# Editing a minibinder against an Aeromonas STAS/SEC14 domain-containing protein

Our target was a STAS/SEC14 domain-containing protein from Aeromonas.

Target sequence: MSFDKKHGEFIFNVQEHLVTCELIGPFNEEGMLAWIAQIKTVVNSLDGKRFCALVDHRQHQGVVLSALPHLQDIYGWLAQKNLVAIASLYSAKVLHHIALSCLSLTHPGHIQAFNDPQEAIAWLDAQYQAQ

Starting binder: LSKYMHANSVLYLRRVFRMSESEVKETLEFFEDLYEEAKAEGDEREMRLAEFFVREIREHLRRRNQ

This is the structural model for those sequences.
Amino acid sequence: MSFDKKHGEFIFNVQEHLVTCELIGPFNEEGMLAWIAQIKTVVNSLDGKRFCALVDHRQHQGVVLSALPHLQDIYGWLAQKNLVAIASLYSAKVLHHIALSCLSLTHPGHIQAFNDPQEAIAWLDAQYQAQ
Amino acid sequence: LSKYMHANSVLYLRRVFRMSESEVKETLEFFEDLYEEAKAEGDEREMRLAEFFVREIREHLRRRNQ
């Protein structure tokens, strides 16, 4: 197994119940694993409190295919937490379209895709208040 | 193309490839229109994203019609 240099940058911010994560550039497997570790650290620091997530993909360039199983695993881990809703943010019309199409197939309920950050935040607040 | 893909692209294409031929053609037109819109606006990133789906869907239709 060769050791690859980590690719992929991420910036987390927590403000009240809102966890915001910005993804920047392409992610290799090492970058994906680093992001997942930070997700767990941030979520665990909430001490079981309810939260919403805003995942900003506007600067994200995708992932290597070998990283896809790790993405499935973190969604399974998050399903065990007090995650109220996830909003995914895209700037590209193509990416927004395919995300919406995939939501109807795989992500019932509390996950949605947006191209406007203010609309995403308003939707998350509505989801949070509805519980 | 790039070795990096957005995760939803894989799932989306699998769905498209199981659609009826008329639905696949409608989907192709959708991405062709997005490509032309992006080209008119000079939006290179959107052009490359749309072009990827145009190429994948055209190839699928070609295989389907052998």
């Amino acid at each position: 197994m060769s050791f690859d240099k980590k690719h992929g940058e991420f910036i987390f911010n927590v403000q009240e119940h809102l966890v915001t994560c910005e993804l920047i550039g392409p992610f290799n497997e090492e970058g994906m694993l680093a992001w997942i570790a930070q997700i767990k650290t941030v979520v665990n620091s909430l001490d079981g409190k309810r939260f919403c997530a805003l995942v900003d993909h506007r600067q994200h360039q995708g992932v290597v295919l070998s990283a896809l199983p790790h993405l499935q695993d973190i969604y399974g881990w998050l399903a065990q937490k007090n995650l109220v809703a996830i909003a995914s943010l895209y700037s590209a019309k193509v990416l927004h379209h395919i995300a919406l199409s995939c939501l109807s197939l795989t992500h019932p309920g509390h996950i949605q895709a947006f191209n406007d950050p203010q609309e995403a935040i308003a939707w998350l607040d509505a989801q949070y208040q509805a519980q | 193309l790039s070795k990096y893909m957005h995760a939803n692209s894989v799932l989306y294409l699998r769905r498209v490839f199981r659609m009826s031929e008329s639905e696949v053609k409608e989907t192709l037109e959708f991405f062709e229109d997005l490509y032309e819109e992006a080209k008119a606006e000079g939006d290179e990133r959107e052009m490359r994203l749309a072009e990827f789906f145009v190429r994948e869907i055209r190839e699928h239709l070609r295989r389907r019609n052998q």

Every structure and outcome here was a computed prediction, with nothing measured in the lab.

## 1. L49I

We began with L49I, which scored far below the starting design, our first incumbent. Leucine, in the binder's third helix, lay against the target's V94 and L95, and isoleucine reached the same pair. So the contacts did not explain the drop. Isoleucine branches closer to the backbone, which may have sat badly in this helix.

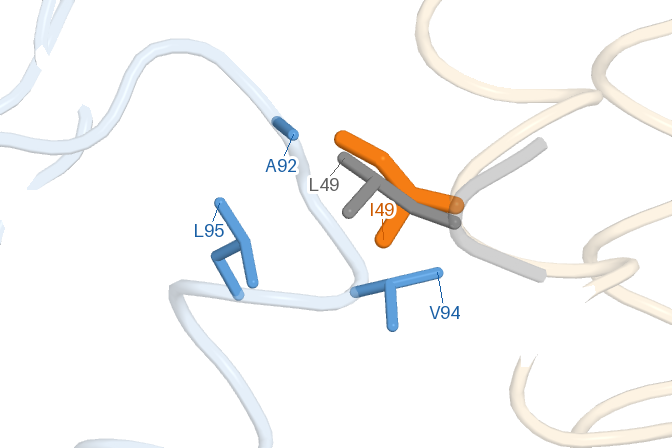
L49I beside target A92, V94 and L95, with the old side chain gray, the new one orange and target residues blue. Each close-up shows one of several predicted models, with close polar atoms joined by dashes; some don't hold up in repeat predictions, and the text doesn't count them.

## 2. E46R and L49F

The variant combining E46R and L49F was expected to be a much weaker binder than the incumbent. Binder E46 had hydrogen-bonded to the backbone of target K93 and V94, with L49 covering V94 and L95. Afterward, the binder could not be placed reliably. Arginine cannot accept hydrogen bonds from backbone NH groups as glutamate can, a plausible cause, but we could not separate it from the bulkier phenylalanine.

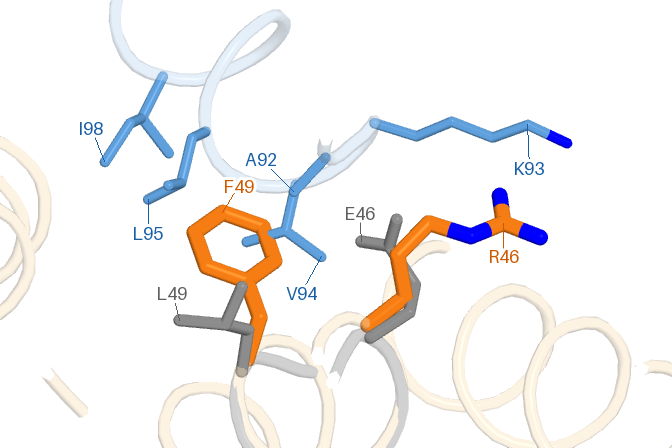
E46R and L49F laid onto the earlier design's pose, near target A92, K93, V94, L95 and I98.

## 3. N8L

With N8L, the design scored below the incumbent. Asparagine, in the binder's first helix, had rested against target I98 and C102, whereas leucine only grazed them. You might expect a greasy side chain to suit such neighbors, but this one apparently fitted less closely.

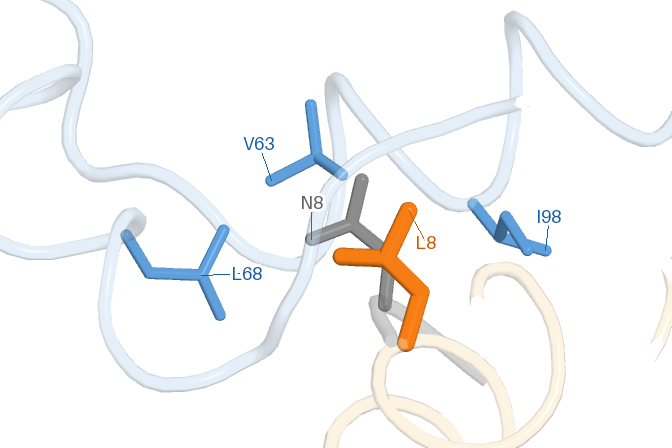
N8L near target V63, L68 and I98, with the old binder laid onto the new pose.

## 4. N8F

N8F was expected to be a weaker binder than the incumbent. The ring kept target I98 and C102 and added L71, A99 and L103. However, binder M5 lost its backbone hydrogen bond to target V63, and binder R15 lost its bond to the backbone of target S101. Making room for the ring may have cost more than its new contacts returned.

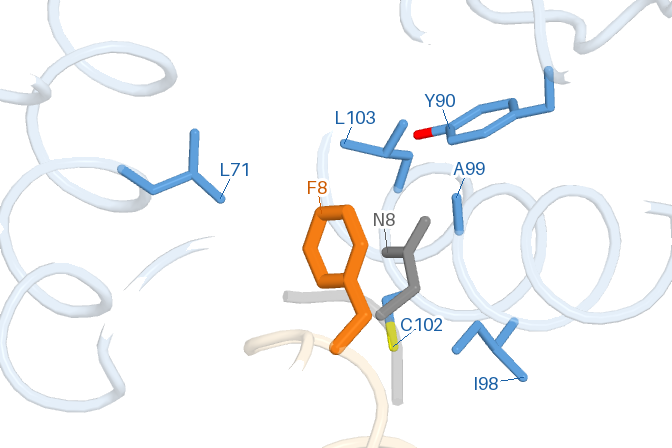
N8F among target L71, Y90, I98, A99, C102 and L103.

## 5. F53Y

Next came F53Y, which scored below the incumbent. In the binder's third helix, both rings leaned on target V94 and I98, and the variant even added a contact between binder F31 and target H97. Those contacts left the decline unexplained, although the extra hydroxyl may have been awkward to accommodate.

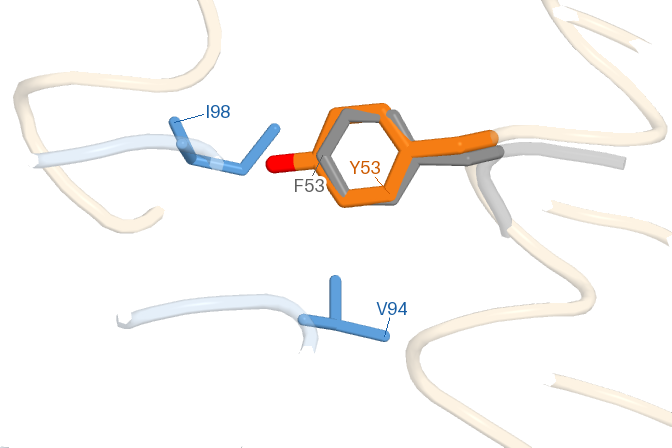
F53Y beside target V94 and I98.

## 6. R45E and E46D

Together, R45E and E46D scored above the incumbent, and both were carried forward. In the binder's third helix, position 45 traded a hydrogen bond to target S91 for contact with A92. The shorter D46 preserved the hydrogen bonds to the backbone of target K93 and V94.

Binder E41 also gained a salt bridge to target K93. Notice that K93 lies at the start of a helix, where exposed backbone NH groups welcome a carboxylate. A more acidic binder surface plausibly suited this spot, though neither edit was tested alone.

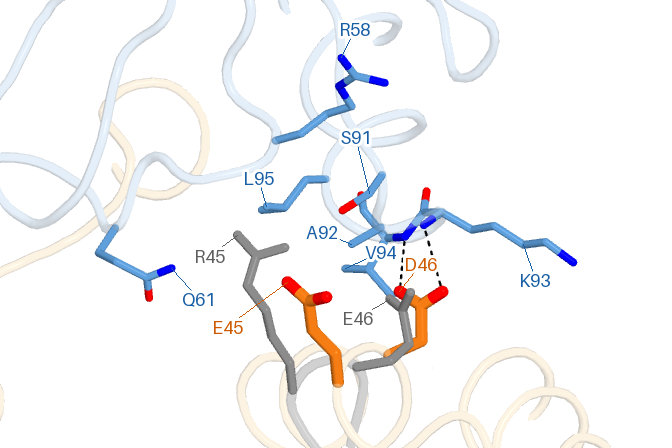
R45E and E46D near target R58, Q61, S91, A92, K93, V94 and L95.

## 7. M5Y

M5Y was expected to be a stronger binder and became the incumbent. This position, in the binder's opening loop, kept its backbone-to-backbone hydrogen bond with target V63, while the tyrosine added contact with target L65. The ring probably helped by covering a hydrophobic side chain without disturbing the backbone pairing.

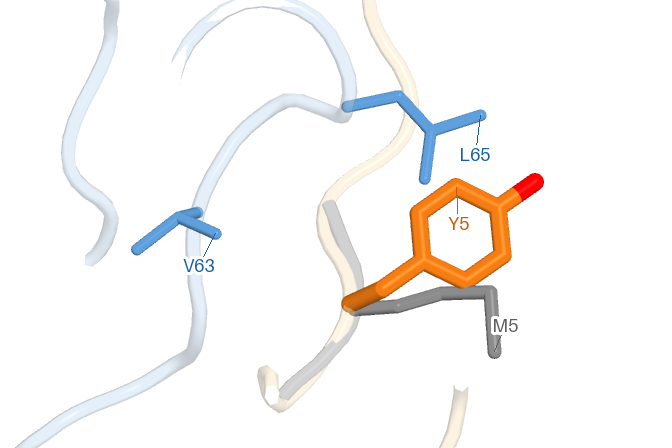
M5Y beside target V63 and L65.

## 8. A7N

The small edit A7N scored far below the incumbent. Alanine, in the binder's first helix, had only brushed target L68 and L71, and asparagine pressed against L71. Binder Y12 gained a hydrogen bond to target H97, but two contacts present in the incumbent disappeared: binder N8's hydrogen bond to target Y90, and binder L11's contact with target T106. A larger, polar group facing leucines may have nudged the helix out of place.

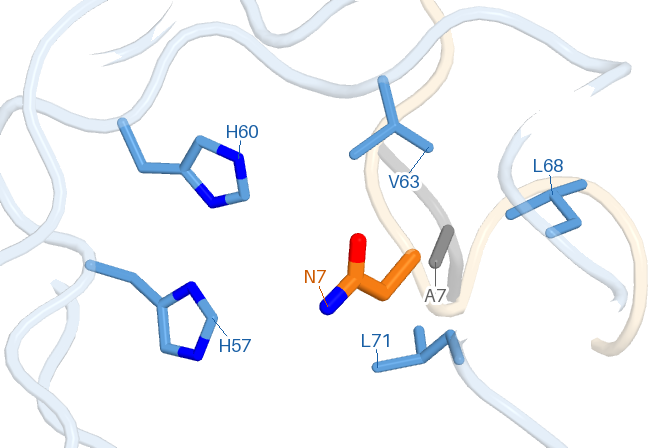
A7N near target H57, H60, V63, L68 and L71.

## 9. Y4L and N8Y

Pairing Y4L with N8Y gave what was expected to be a much weaker binder than the incumbent. In the binder's opening loop, L4 lost the tyrosine's contact with target F27. Binder Y8 abandoned target Y90, I98 and C102, instead touching L65 and A99 and hydrogen-bonding to the backbone of V63.

The pose shifted, and binder Y5 lost both its backbone bond to target V63 and its contact with L65. This echoed N8F, suggesting that a ring at position 8 disrupted the loop pairing, although Y4L may have contributed.

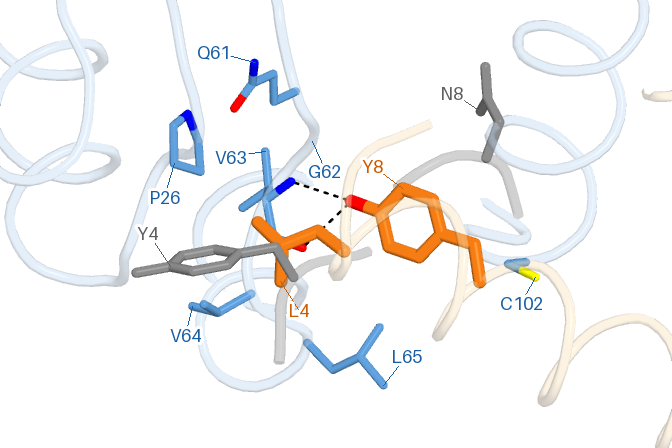
Y4L and N8Y near target P26, Q61, G62, V63, V64, L65 and C102.

## 10. E41Q and F53N

The E41Q and F53N variant scored far below the incumbent. At position 41, in the binder's second helix, the salt bridge to target K93 became a hydrogen bond from a neutral side chain. Binder N53 scarcely reached target V94 and I98, which phenylalanine had covered, and several contacts near the binder's N-terminus rearranged. The lost charge, the lost packing or both could have been responsible.

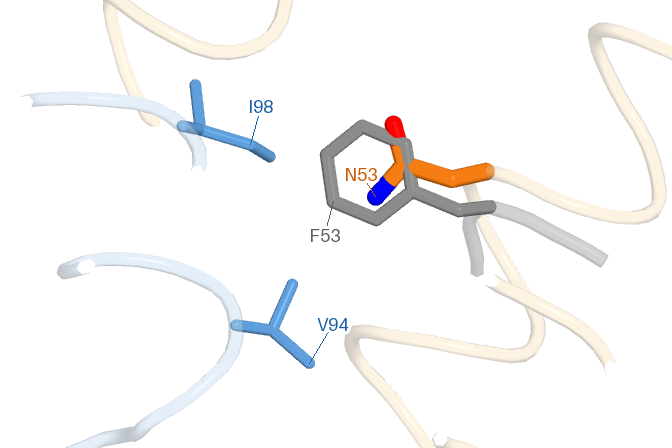
F53N beside target V94 and I98.

## 11. L49Y

L49Y scored about level with the incumbent and was not kept. Tyrosine retained target V94 and L95 and added A92. Meanwhile, binder N8, L11 and E45 lost their contacts with target I98, T106 and A92, respectively, so gains and losses may have canceled. Position 49 evidently had room for a ring, which made bulk alone a less likely explanation for the E46R and L49F result.

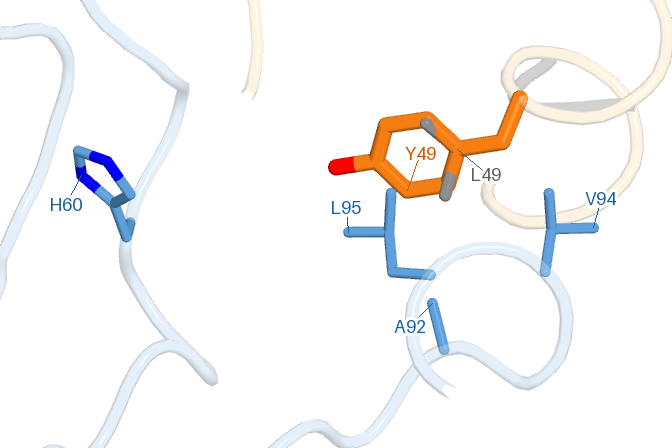
L49Y near target H60, A92, V94 and L95.

## 12. L11I, L34M and F53H

Three edits, L11I, L34M and F53H, together scored above the incumbent, and all were carried forward. Binder position 11 switched from target T106 to C102. In the binder's second helix, L34 had hardly reached target V94, while M34 lay against both K93 and V94. Binder H53 kept target I98 but let go of V94.

Elsewhere, binder V10 gained target L65, while binder N8 and E45 lost target I98 and A92. Methionine may have taken over the covering of V94, but no single edit could claim the gain.

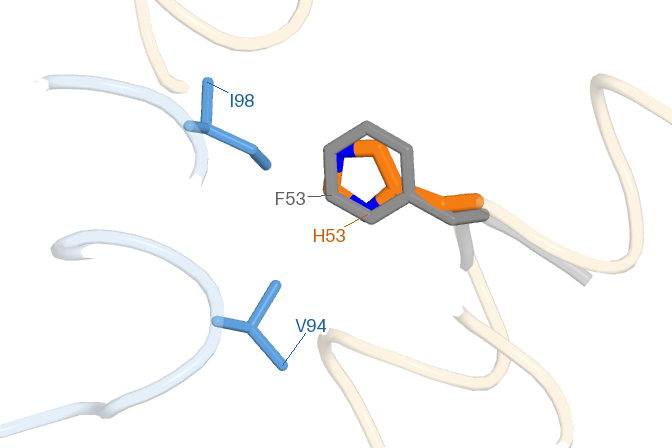
F53H beside target V94 and I98.

## 13. M34I

M34I was expected to be a weaker binder than the incumbent. Isoleucine lost target K93 and made only glancing contact with V94, much as leucine had. A new salt bridge from binder E37 to target K93, among other changes, did not compensate. Methionine's long, flexible side chain seemed better able to span this gap.

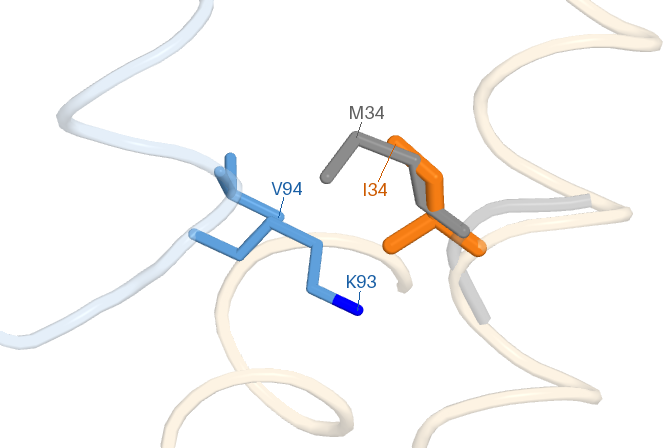
M34I beside target K93 and V94.

## 14. K3E and E51D

With K3E and E51D, the design scored about the same as the incumbent, which stayed in place. Binder position 3 merely skimmed target V63 and V64 with either charge, and position 51 had no lasting target contact before or after. Both probably lay too far out to matter much.

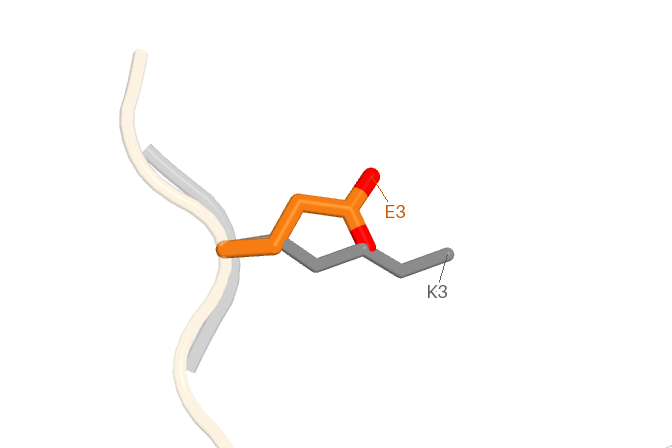
K3E, with no target residue close enough to be drawn.

## 15. R15L and D46L

Combining R15L and D46L produced a variant that scored far below the incumbent. Binder R15 had touched target L105, and binder D46 had hydrogen-bonded to the backbone of target K93 and V94. With two leucines, no dependable pose emerged. Both variants that removed the acid at position 46 ended this way, pointing to it as an anchor, though each carried a second edit.

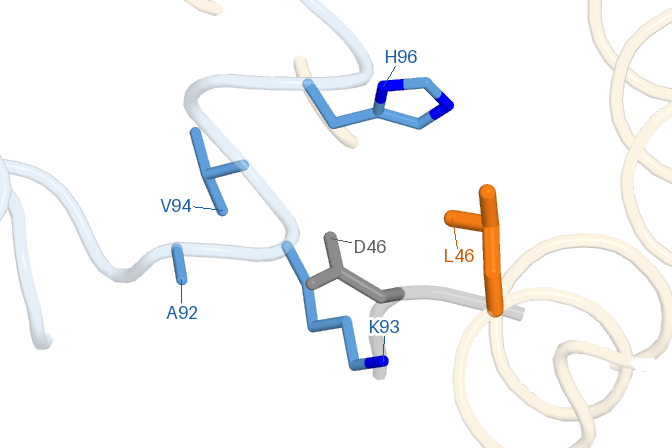
D46L near target A92, K93, V94 and H96.

## 16. F31Q

F31Q was expected to be a much weaker binder than the incumbent. By this stage, the phenylalanine in the binder's second helix sat against target V94 and I98, whereas glutamine only skirted V94, H97 and I98. Gains elsewhere, including a hydrogen bond from binder R15 to target S101, did not offset the change. The ring probably shielded this hydrophobic patch and may also have supported the binder's own core.

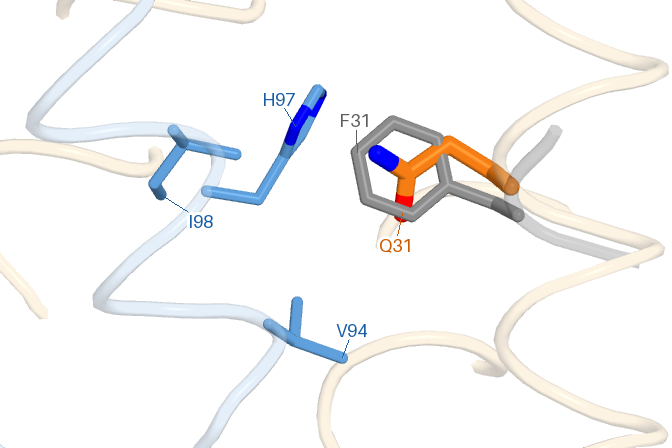
F31Q near target V94, H97 and I98.

## 17. L49S

L49S scored below the incumbent. Serine kept target V94 but lost L95, even as binder E45 gained a hydrogen bond to target S91 and contact with A92. The small side chain probably left L95 poorly covered. Coverage could not be the whole story, though, since isoleucine had touched both residues and scored far below its own incumbent.

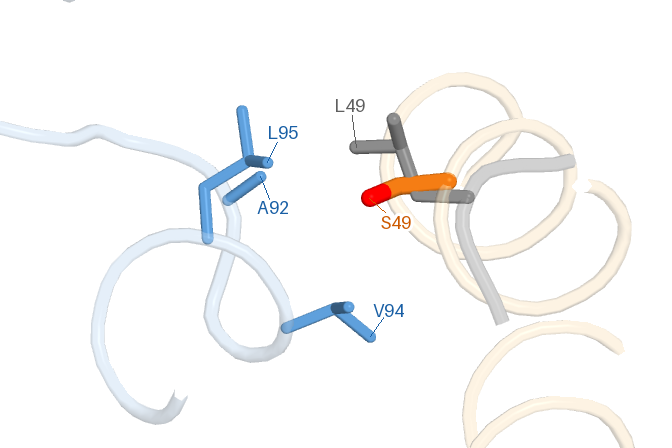
L49S near target A92, V94 and L95.

## What this target wants from a binder

The best design was variant 12, carrying M5Y, L11I, L34M, R45E, E46D and F53H. It scored far above the start, and its interface was predicted with confidence.

Final binder: LSKYYHANSVIYLRRVFRMSESEVKETLEFFEDMYEEAKAEGDEEDMRLAEFHVREIREHLRRRNQ

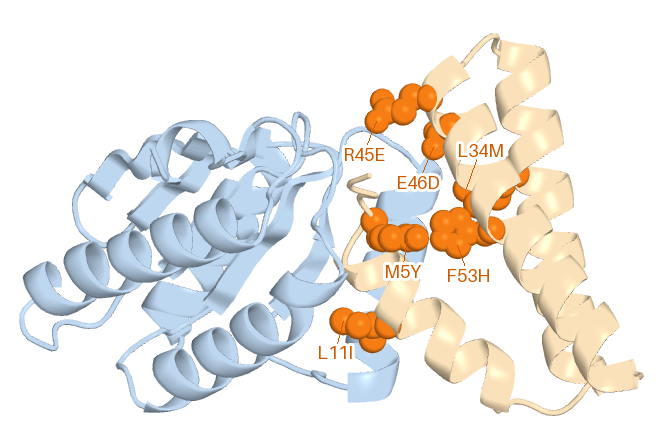
The whole final complex, with the target pale blue, the binder pale orange and side chains that differ from the start as orange spheres.

The predictions favored a binder that gripped three regions. First, at the start of the target's K93 helix, they favored acidic side chains: binder D46 bonding to the backbone of target K93 and V94, and binder E41 pairing with the lysine's charge. That evidence came from combined edits.

Second, along target V94, L95 and I98, they favored hydrophobic cover of the appropriate shape: phenylalanine at binder position 31, methionine at 34, and leucine or tyrosine at 49. Histidine served at 53 alongside M34 and I11.

Third, at the target loop around V63, they favored an intact backbone pairing, with binder Y5 also reaching target L65 and binder Y4 lying against target P26 and F27. Nearby, the binder did best with alanine at 7 and asparagine at 8, which bonded to target Y90.

The changes to avoid, by these predictions, were larger hydrophobic side chains at binder position 8, asparagine at 7, glutamine at 31, isoleucine at 34 or 49, serine at 49, tyrosine at 53 and, probably, anything that removed the acid at 46.